A nanobody against a CRP-like cAMP-binding protein

The target is a CRP-like cAMP-binding protein from Bacteroidales, possibly just one domain of it: MKLKKESPAGQQGQEDHHKDKRIRLQKQALFAFFIDNHSTTYHAAEATGITRPNCTRLIRQLEDDGLIERTHQGICPISKENKVWYFKVKGGR

The starting design is a nanobody: QVQLQESGGGLVQAGGSLRLSCAASGTTFSIKYTGWYRQAPGKERELVAGISSDGLTGYADSVKSRFTISRDNAKNTVYLQMNSLKPEDTAVYYCAAFDKGYPPEDYWGQGTQVTVSS

Here is the predicted structure of the unmutated complex.
Amino acid sequence: MKLKKESPAGQQGQEDHHKDKRIRLQKQALFAFFIDNHSTTYHAAEATGITRPNCTRLIRQLEDDGLIERTHQGICPISKENKVWYFKVKGGR
Amino acid sequence: QVQLQESGGGLVQAGGSLRLSCAASGTTFSIKYTGWYRQAPGKERELVAGISSDGLTGYADSVKSRFTISRDNAKNTVYLQMNSLKPEDTAVYYCAAFDKGYPPEDYWGQGTQVTVSS
């Protein structure tokens, strides 16, 4: 019938759970940031302490799942670069 | 295609608690995010708390530590537990669900009034 038991790699399974928990905590921090901040990925990375590559990847996942949305491009207050996308929580301010 | 029904609003004394429910029916499997929003008279609607289908939660600073959002996937229901209520929490509370499909669709409940007396 259905055997959803036991990966033969118990060590592998534990590492996967720790990685999954870390990713969930990082996504939660980014989501919380955008609830009160309409801003850029650079600002989100600075505020949360998440590395820029992970921040970019996780923000894309949040956008794909509909939790946040991009709104416009402008000058980023952190990087000072122009034409940087801004994001906010879906349906928020 | 999706209907959202809020319940649990009412009149409560400052310092009290209320539990709001948002029951979803219809074709709900593609909904990835549900949020509780509120709008007081003369103010813009604001997000209060949100929860994703995989359990990510977030809160506005104004309600952090006092409000808790949770979900029961078996019942397709999202809850907002509101503790230590203040008069400034008085508003109409809406639940909303957002489908990121093609075309994307936004679903809103009818709203439930929460009034906190001093």
């Amino acid at each position: 019938m259905k055997l959803k038991k036991e990966s033969p790699a118990g060590q592998q399974g534990q590492e996967d759970h720790h990685k999954d928990k870390r990713i969930r905590l990082q996504k939660q921090a980014l989501f919380a940031f955008f609830i009160d901040n309409h801003s850029t990925t650079y600002h989100a990375a600075e505020a949360t302490g998440i590395t820029r590559p992970n921040c970019t990847r996780l923000i894309r996942q949040l956008e794909d799942d509909g939790l946040i949305e991009r709104t416009h491009q402008g000058i980023c207050p952190i990087s000072k670069e122009n034409k940087v996308w801004y994001f906010k929580v879906k349906g928020g301010r | 295609q999706v209907q959202l029904q809020e319940s649990g609003g009412g009149l409560v004394q400052a310092g009290g608690s209320l539990r709001l429910s948002c029951a979803a029916s219809g074709t709900t499997f593609s909904i990835k995010y549900t949020g509780w929003y509120r709008q007081a008279p003369g103010k813009e609607r604001e997000l209060v708390a949100g929860i994703s289908s995989d359990g990510l939660t977030g809160y506005a600073d104004s309600v952090k530590s006092r409000f808790t959002i949770s979900r029961d996937n078996a019942k397709n229901t999202v809850y907002l537990q509101m503790n230590s209520l203040k008069p400034e929490d008085t508003a109409v509370y809406y639940c909303a669900a957002f489908d990121k499909g093609y075309p994307p669709e936004d679903y809103w409940g009818q709203g439930t009034q929460v009034t906190v007396s001093s």

Residues are numbered sequentially along each chain, without an antibody numbering scheme. Every structure and effect on binding here is a model's prediction, plausible but unmeasured.

The nanobody's CDR2 lies along a target helix, with L56 against the helix's K27 and Q28. In CDR1, Y33 reaches the target's F31, L67 and K90. Framework L47 rests on the target's I35 and V89, while framework Y37 and CDR3 meet the loop around K90. Each trial mutates the parent sequence, meaning the best design so far.

What does D106E do, lengthening a CDR3 acid that forms a salt bridge with the target's K90? Predicted binding is greatly reduced. The glutamate finds no steady partner, and binder K100 leaves the target's G66, although CDR2 gains backbone hydrogen bonds. Keeping a charge need not preserve its geometry.

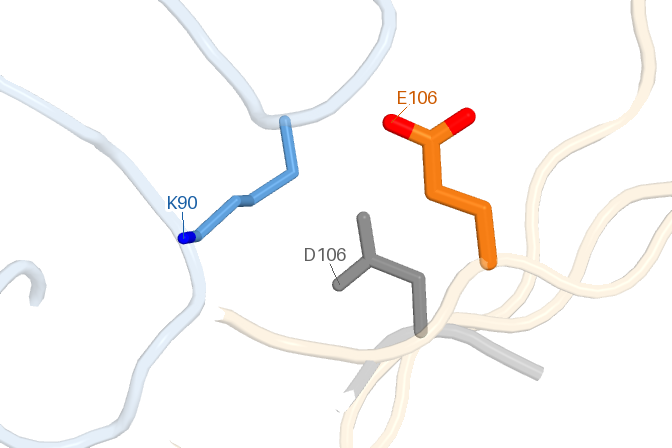
D106E near the target's K90, with the old side chain gray, the new one orange and target residues blue. Each close-up shows one of several predicted models, with close polar atoms joined by dashes; the discussion ignores those that don't recur across predictions.

How does G58D fare, where a CDR2 glycine just grazes the target's F31 and I35? Predicted affinity falls steeply, and the model cannot place the nanobody with confidence. A charge is probably costly beside these hydrophobic residues.

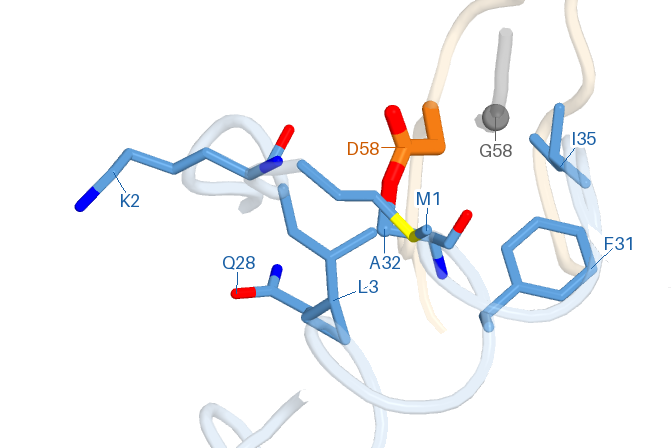
G58D with the target's Q28, F31, A32 and I35.

And G58Y, an aromatic ring at the same spot? The modelled interaction gets weaker. Tyrosine packs against the target's Q28, F31, L62 and L67, but binder Y33 loses F31 and K90, and binder S52 loses L67. The ring seems to win its contacts at its neighbors' expense.

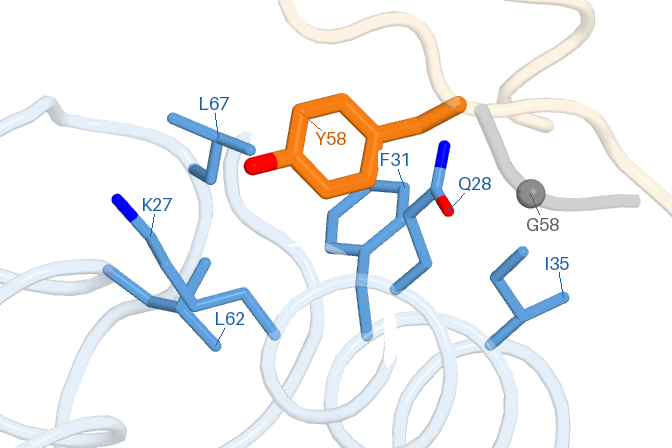
G58Y among the target's Q28, F31, L62 and L67.

What follows from T57S+F98I, given that CDR2's T57 brushes the target's Q28 and F31 and CDR3's F98 leans on K90? The pair is far inferior by the score, with no reliable pose. Losing a ring against the lysine's hydrocarbon stem could matter, but the mutations cannot be separated.

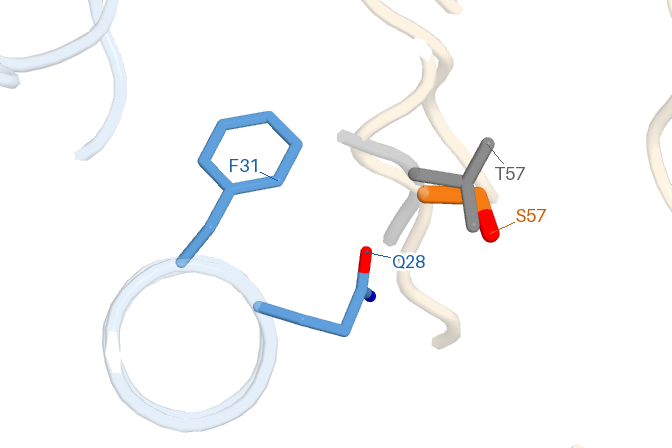
T57S beside the target's Q28 and F31.

What about I51V+G58N, pairing a CDR2 residue that has no steady target contact with the glycine by the target's F31 and I35? Predicted binding is sharply reduced, and the placement is again uncertain. The earlier trials make position 58 the suspect, though valine may contribute.

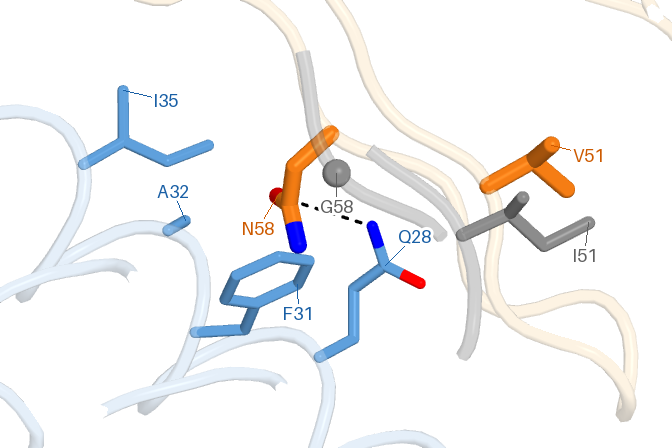
I51V+G58N with the target's Q28, F31, A32 and I35.

Does D54E matter, at a CDR2 residue with a backbone hydrogen bond to the target's R24? Predicted binding is essentially unchanged, and the parent sequence stays. The bond disappears and the glutamate approaches the like-charged target D65, apparently at little net cost.

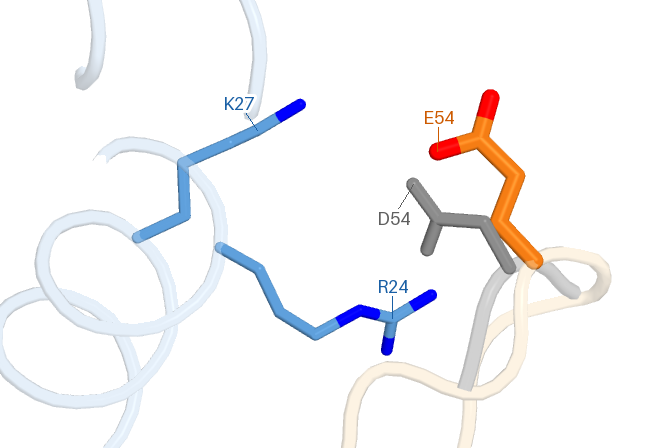
D54E near the target's R24 and K27.

What happens with Y59M, where CDR2 only skims the target's I35 and D36? Predicted affinity rises, and Y59M enters the parent sequence. Methionine makes equally little contact, but binder Y33 gains the target's V89, and binder G55 and T57 form backbone hydrogen bonds to R24 and Q28. CDR2 may settle differently, though D106E gained those bonds too, so they cannot be the whole explanation. The D106 salt bridge is lost, which suggests it is dispensable.

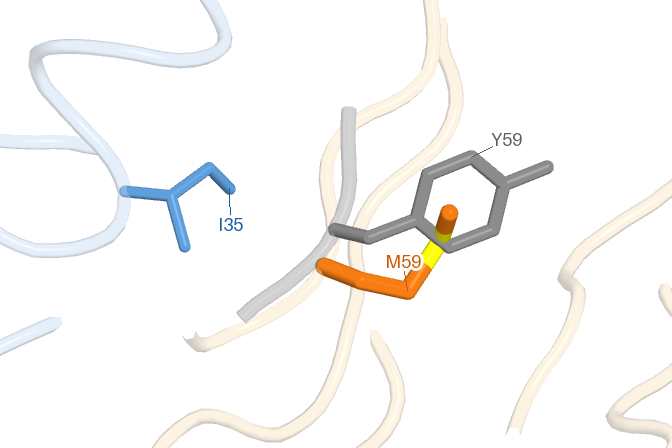
Y59M beside the target's I35.

How does G50Q behave, replacing another CDR2 glycine that hardly reaches the target's F31 and I35? The modelled interaction gets much weaker. Glutamine packs on both, while binder Y33 loses F31 and V89. The two side chains may be competing for space.

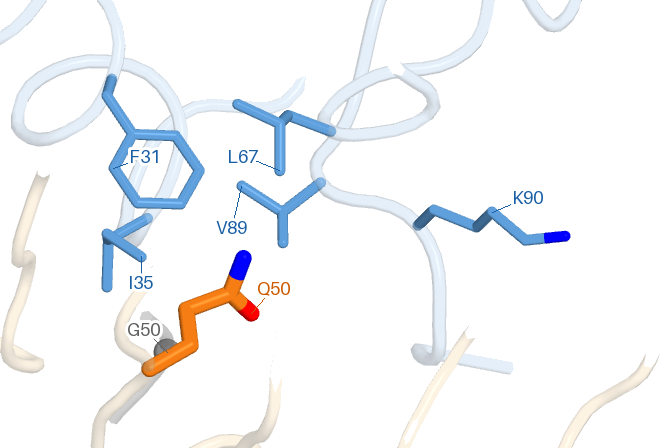
G50Q with the target's F31, I35, V89 and K90.

Where does Y33F+D54M lead, when Y33 touches the target's F31, L67, V89 and K90, and D54 bonds to R24? Predicted affinity falls a long way. Phenylalanine loses K90, methionine keeps the backbone bond, and the D106 salt bridge returns. Either the missing hydroxyl or the missing charge could be responsible.

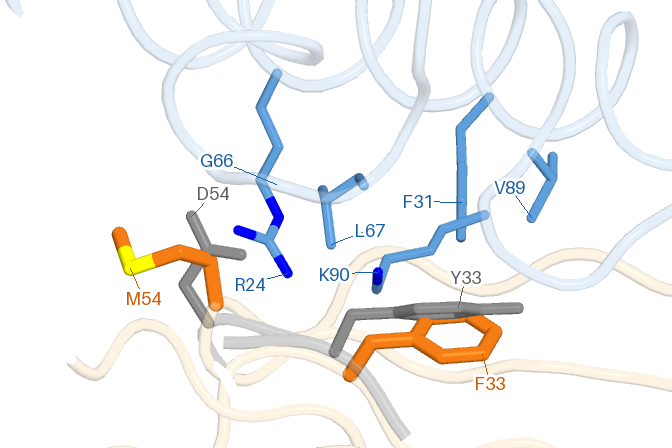
Y33F+D54M with the target's R24, F31, L67, V89 and K90.

What comes of L56M, where leucine lies against the target's R24, K27 and Q28? It is far inferior by the score. Methionine trades R24 for the target's L62, and binder G55 loses its bond to R24. A slender, flexible chain may brace this surface poorly.

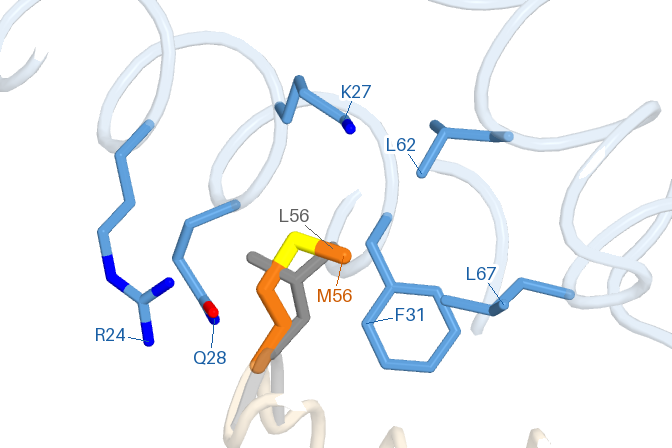
L56M among the target's R24, K27, Q28 and L62.

What does M59K do, putting a positive charge where methionine skims the target's I35 and D36? Predicted binding is reduced. Lysine forms no salt bridge with D36, binder Y33 loses V89, and binder T57 loses its bond to Q28. Position 59 again seems to act indirectly.

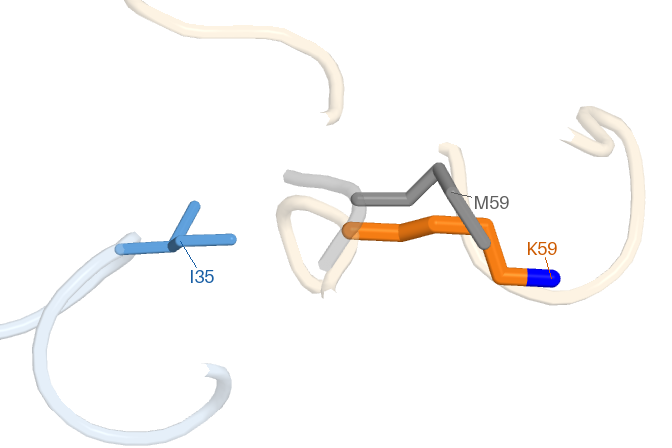
M59K beside the target's I35.

And G55S, at a CDR2 glycine whose backbone bonds to the target's R24? Predicted affinity holds about level, so the parent sequence keeps glycine. Serine retains the bond, as is reasonable for a contact needing no side chain.

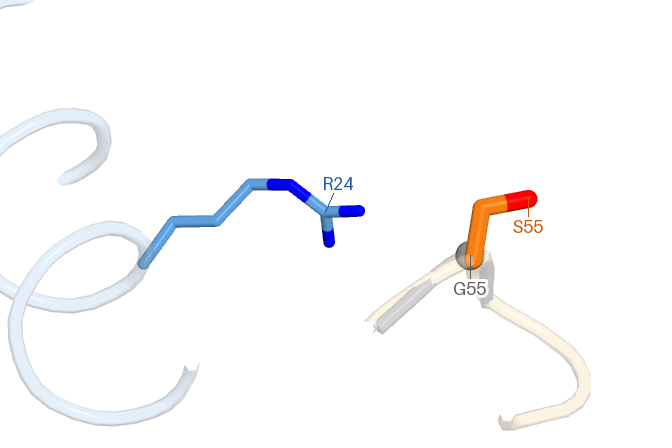
G55S next to the target's R24.

How do Y33F+G58N work together, changing the tyrosine on the target's F31, L67, V89 and K90 and the glycine by F31 and I35? The modelled interaction gets far weaker. Asparagine bonds to the target's Q28 backbone and packs on F31, A32 and I35, but phenylalanine loses V89 and K90. Both mutations appeared in earlier unfavorable pairs, and neither is isolated.

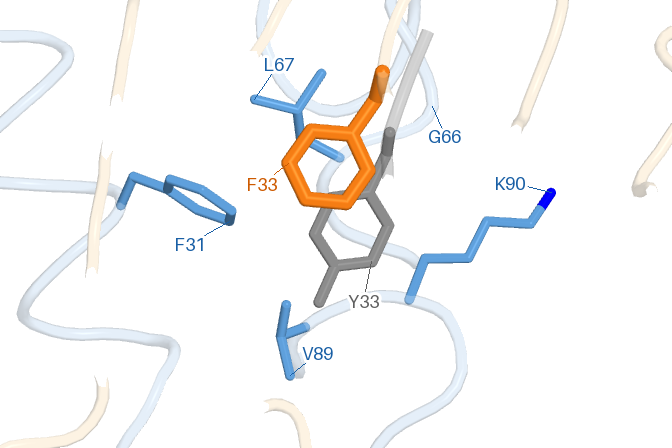
Y33F with the target's F31, L67, V89 and K90.

What about L56F, exchanging the leucine on the target's R24, K27 and Q28 for a ring? Predicted binding is improved, and L56F joins Y59M in the parent sequence. Phenylalanine keeps those contacts and adds the target's F31, L62 and L67. A broad, rigid ring plausibly fills the space between the helices better than leucine or methionine. Meanwhile, binder Y33 releases L67, and binder Y37 shifts its hydrogen bond from K90 to G91.

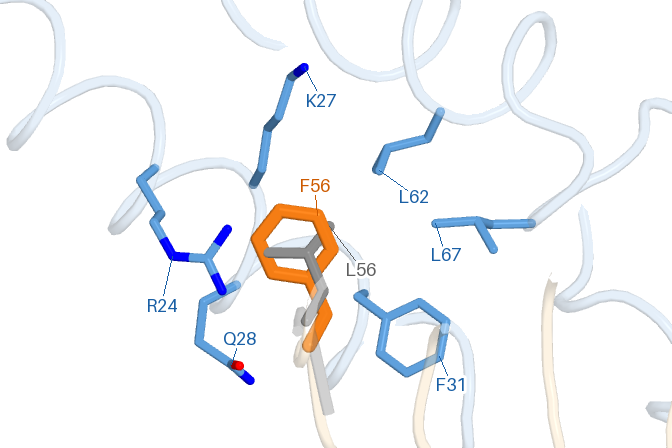
L56F among the target's R24, K27, Q28, F31, L62 and L67.

How does G58M fare, with the glycine now grazing the target's F31, A32 and I35? Predicted affinity falls heavily, and no dependable pose emerges. Charged, polar and hydrophobic replacements have all lost ground, suggesting that glycine lets CDR2 sit close to the helix.

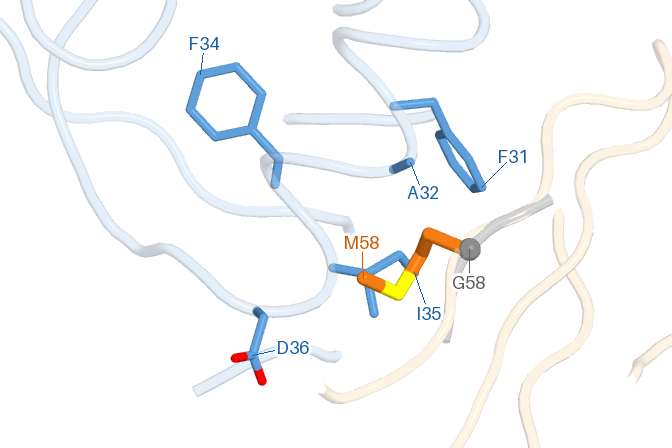
G58M laid onto the parent sequence's pose, with the target's F31, A32 and I35.

What is the effect of G55K+T57I, where G55 now only brushes the target's R24 and Q28, and T57's backbone bonds to Q28? Predicted binding is strongly reduced. Those contacts survive, but binder F56 loses the target's L62, and Y37's bond returns to K90. Such small shifts do not readily explain the loss or single out either mutation.

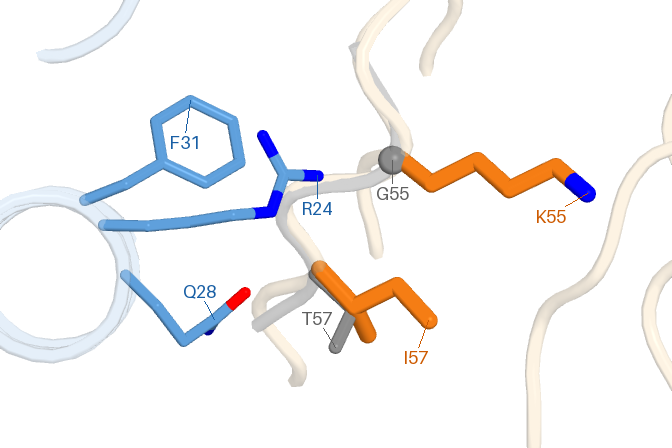
G55K+T57I with the target's R24, Q28 and F31.

What happens with Y33L+G50Q, changing the tyrosine on the target's F31, V89 and K90 and the glycine near F31 and I35? The pair is superior by the score and becomes the parent sequence. Leucine touches the target's F31, L67 and K90, while glutamine packs on F31, I35 and V89 and hydrogen bonds to the K90 backbone. The smaller leucine may free the room glutamine lacked beside tyrosine. However, Y33L is never tried alone, and the earlier G50Q trial also lacked F56.

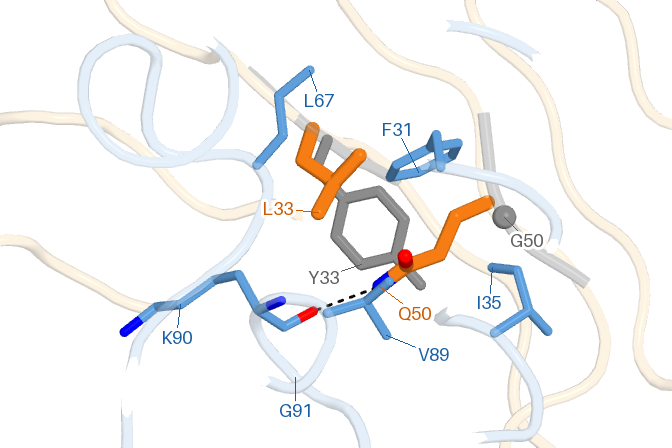
Y33L+G50Q with the target's F31, I35, L67, V89 and K90.

The best design overall carries Y33L+G50Q+L56F+Y59M, with a confidently modelled interface and predicted binding far better than at the start: QVQLQESGGGLVQAGGSLRLSCAASGTTFSIKLTGWYRQAPGKERELVAQISSDGFTGMADSVKSRFTISRDNAKNTVYLQMNSLKPEDTAVYYCAAFDKGYPPEDYWGQGTQVTVSS

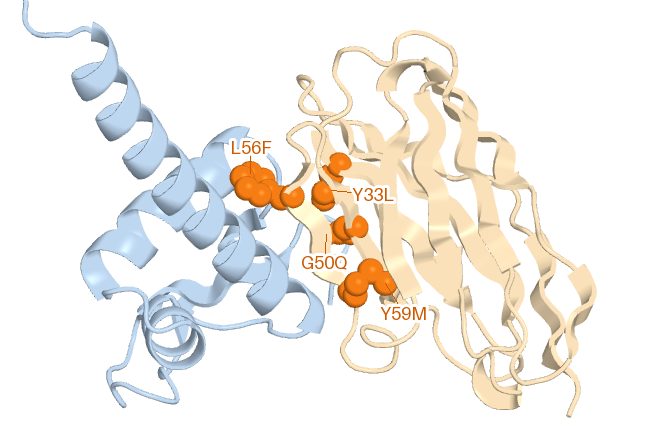
The final complex, with the target pale blue, the binder pale orange and the changed side chains as orange spheres.

So what does this target want? The predictions favor covering its hydrophobic patch of F31, I35, L62, L67 and V89. On the binder, that means an aromatic ring at 56, leucine at 33 together with glutamine at 50, and framework L47 against I35. They also favor glycine at 58, and methionine over tyrosine or lysine at 59.

Around the patch, binder D54 and T57 make backbone hydrogen bonds to the target's R24 and Q28. Binder Y37 and F98 hold the loop at K90 and G91, and framework E44 forms a salt bridge with the target's R93.

The predictions tolerate D54E and G55S, but argue against any tested side chain at 58, methionine at 56, glutamate at 106, and glutamine at 50 while tyrosine remains at 33. New contacts count in a design's favor only when the surrounding residues can accommodate them.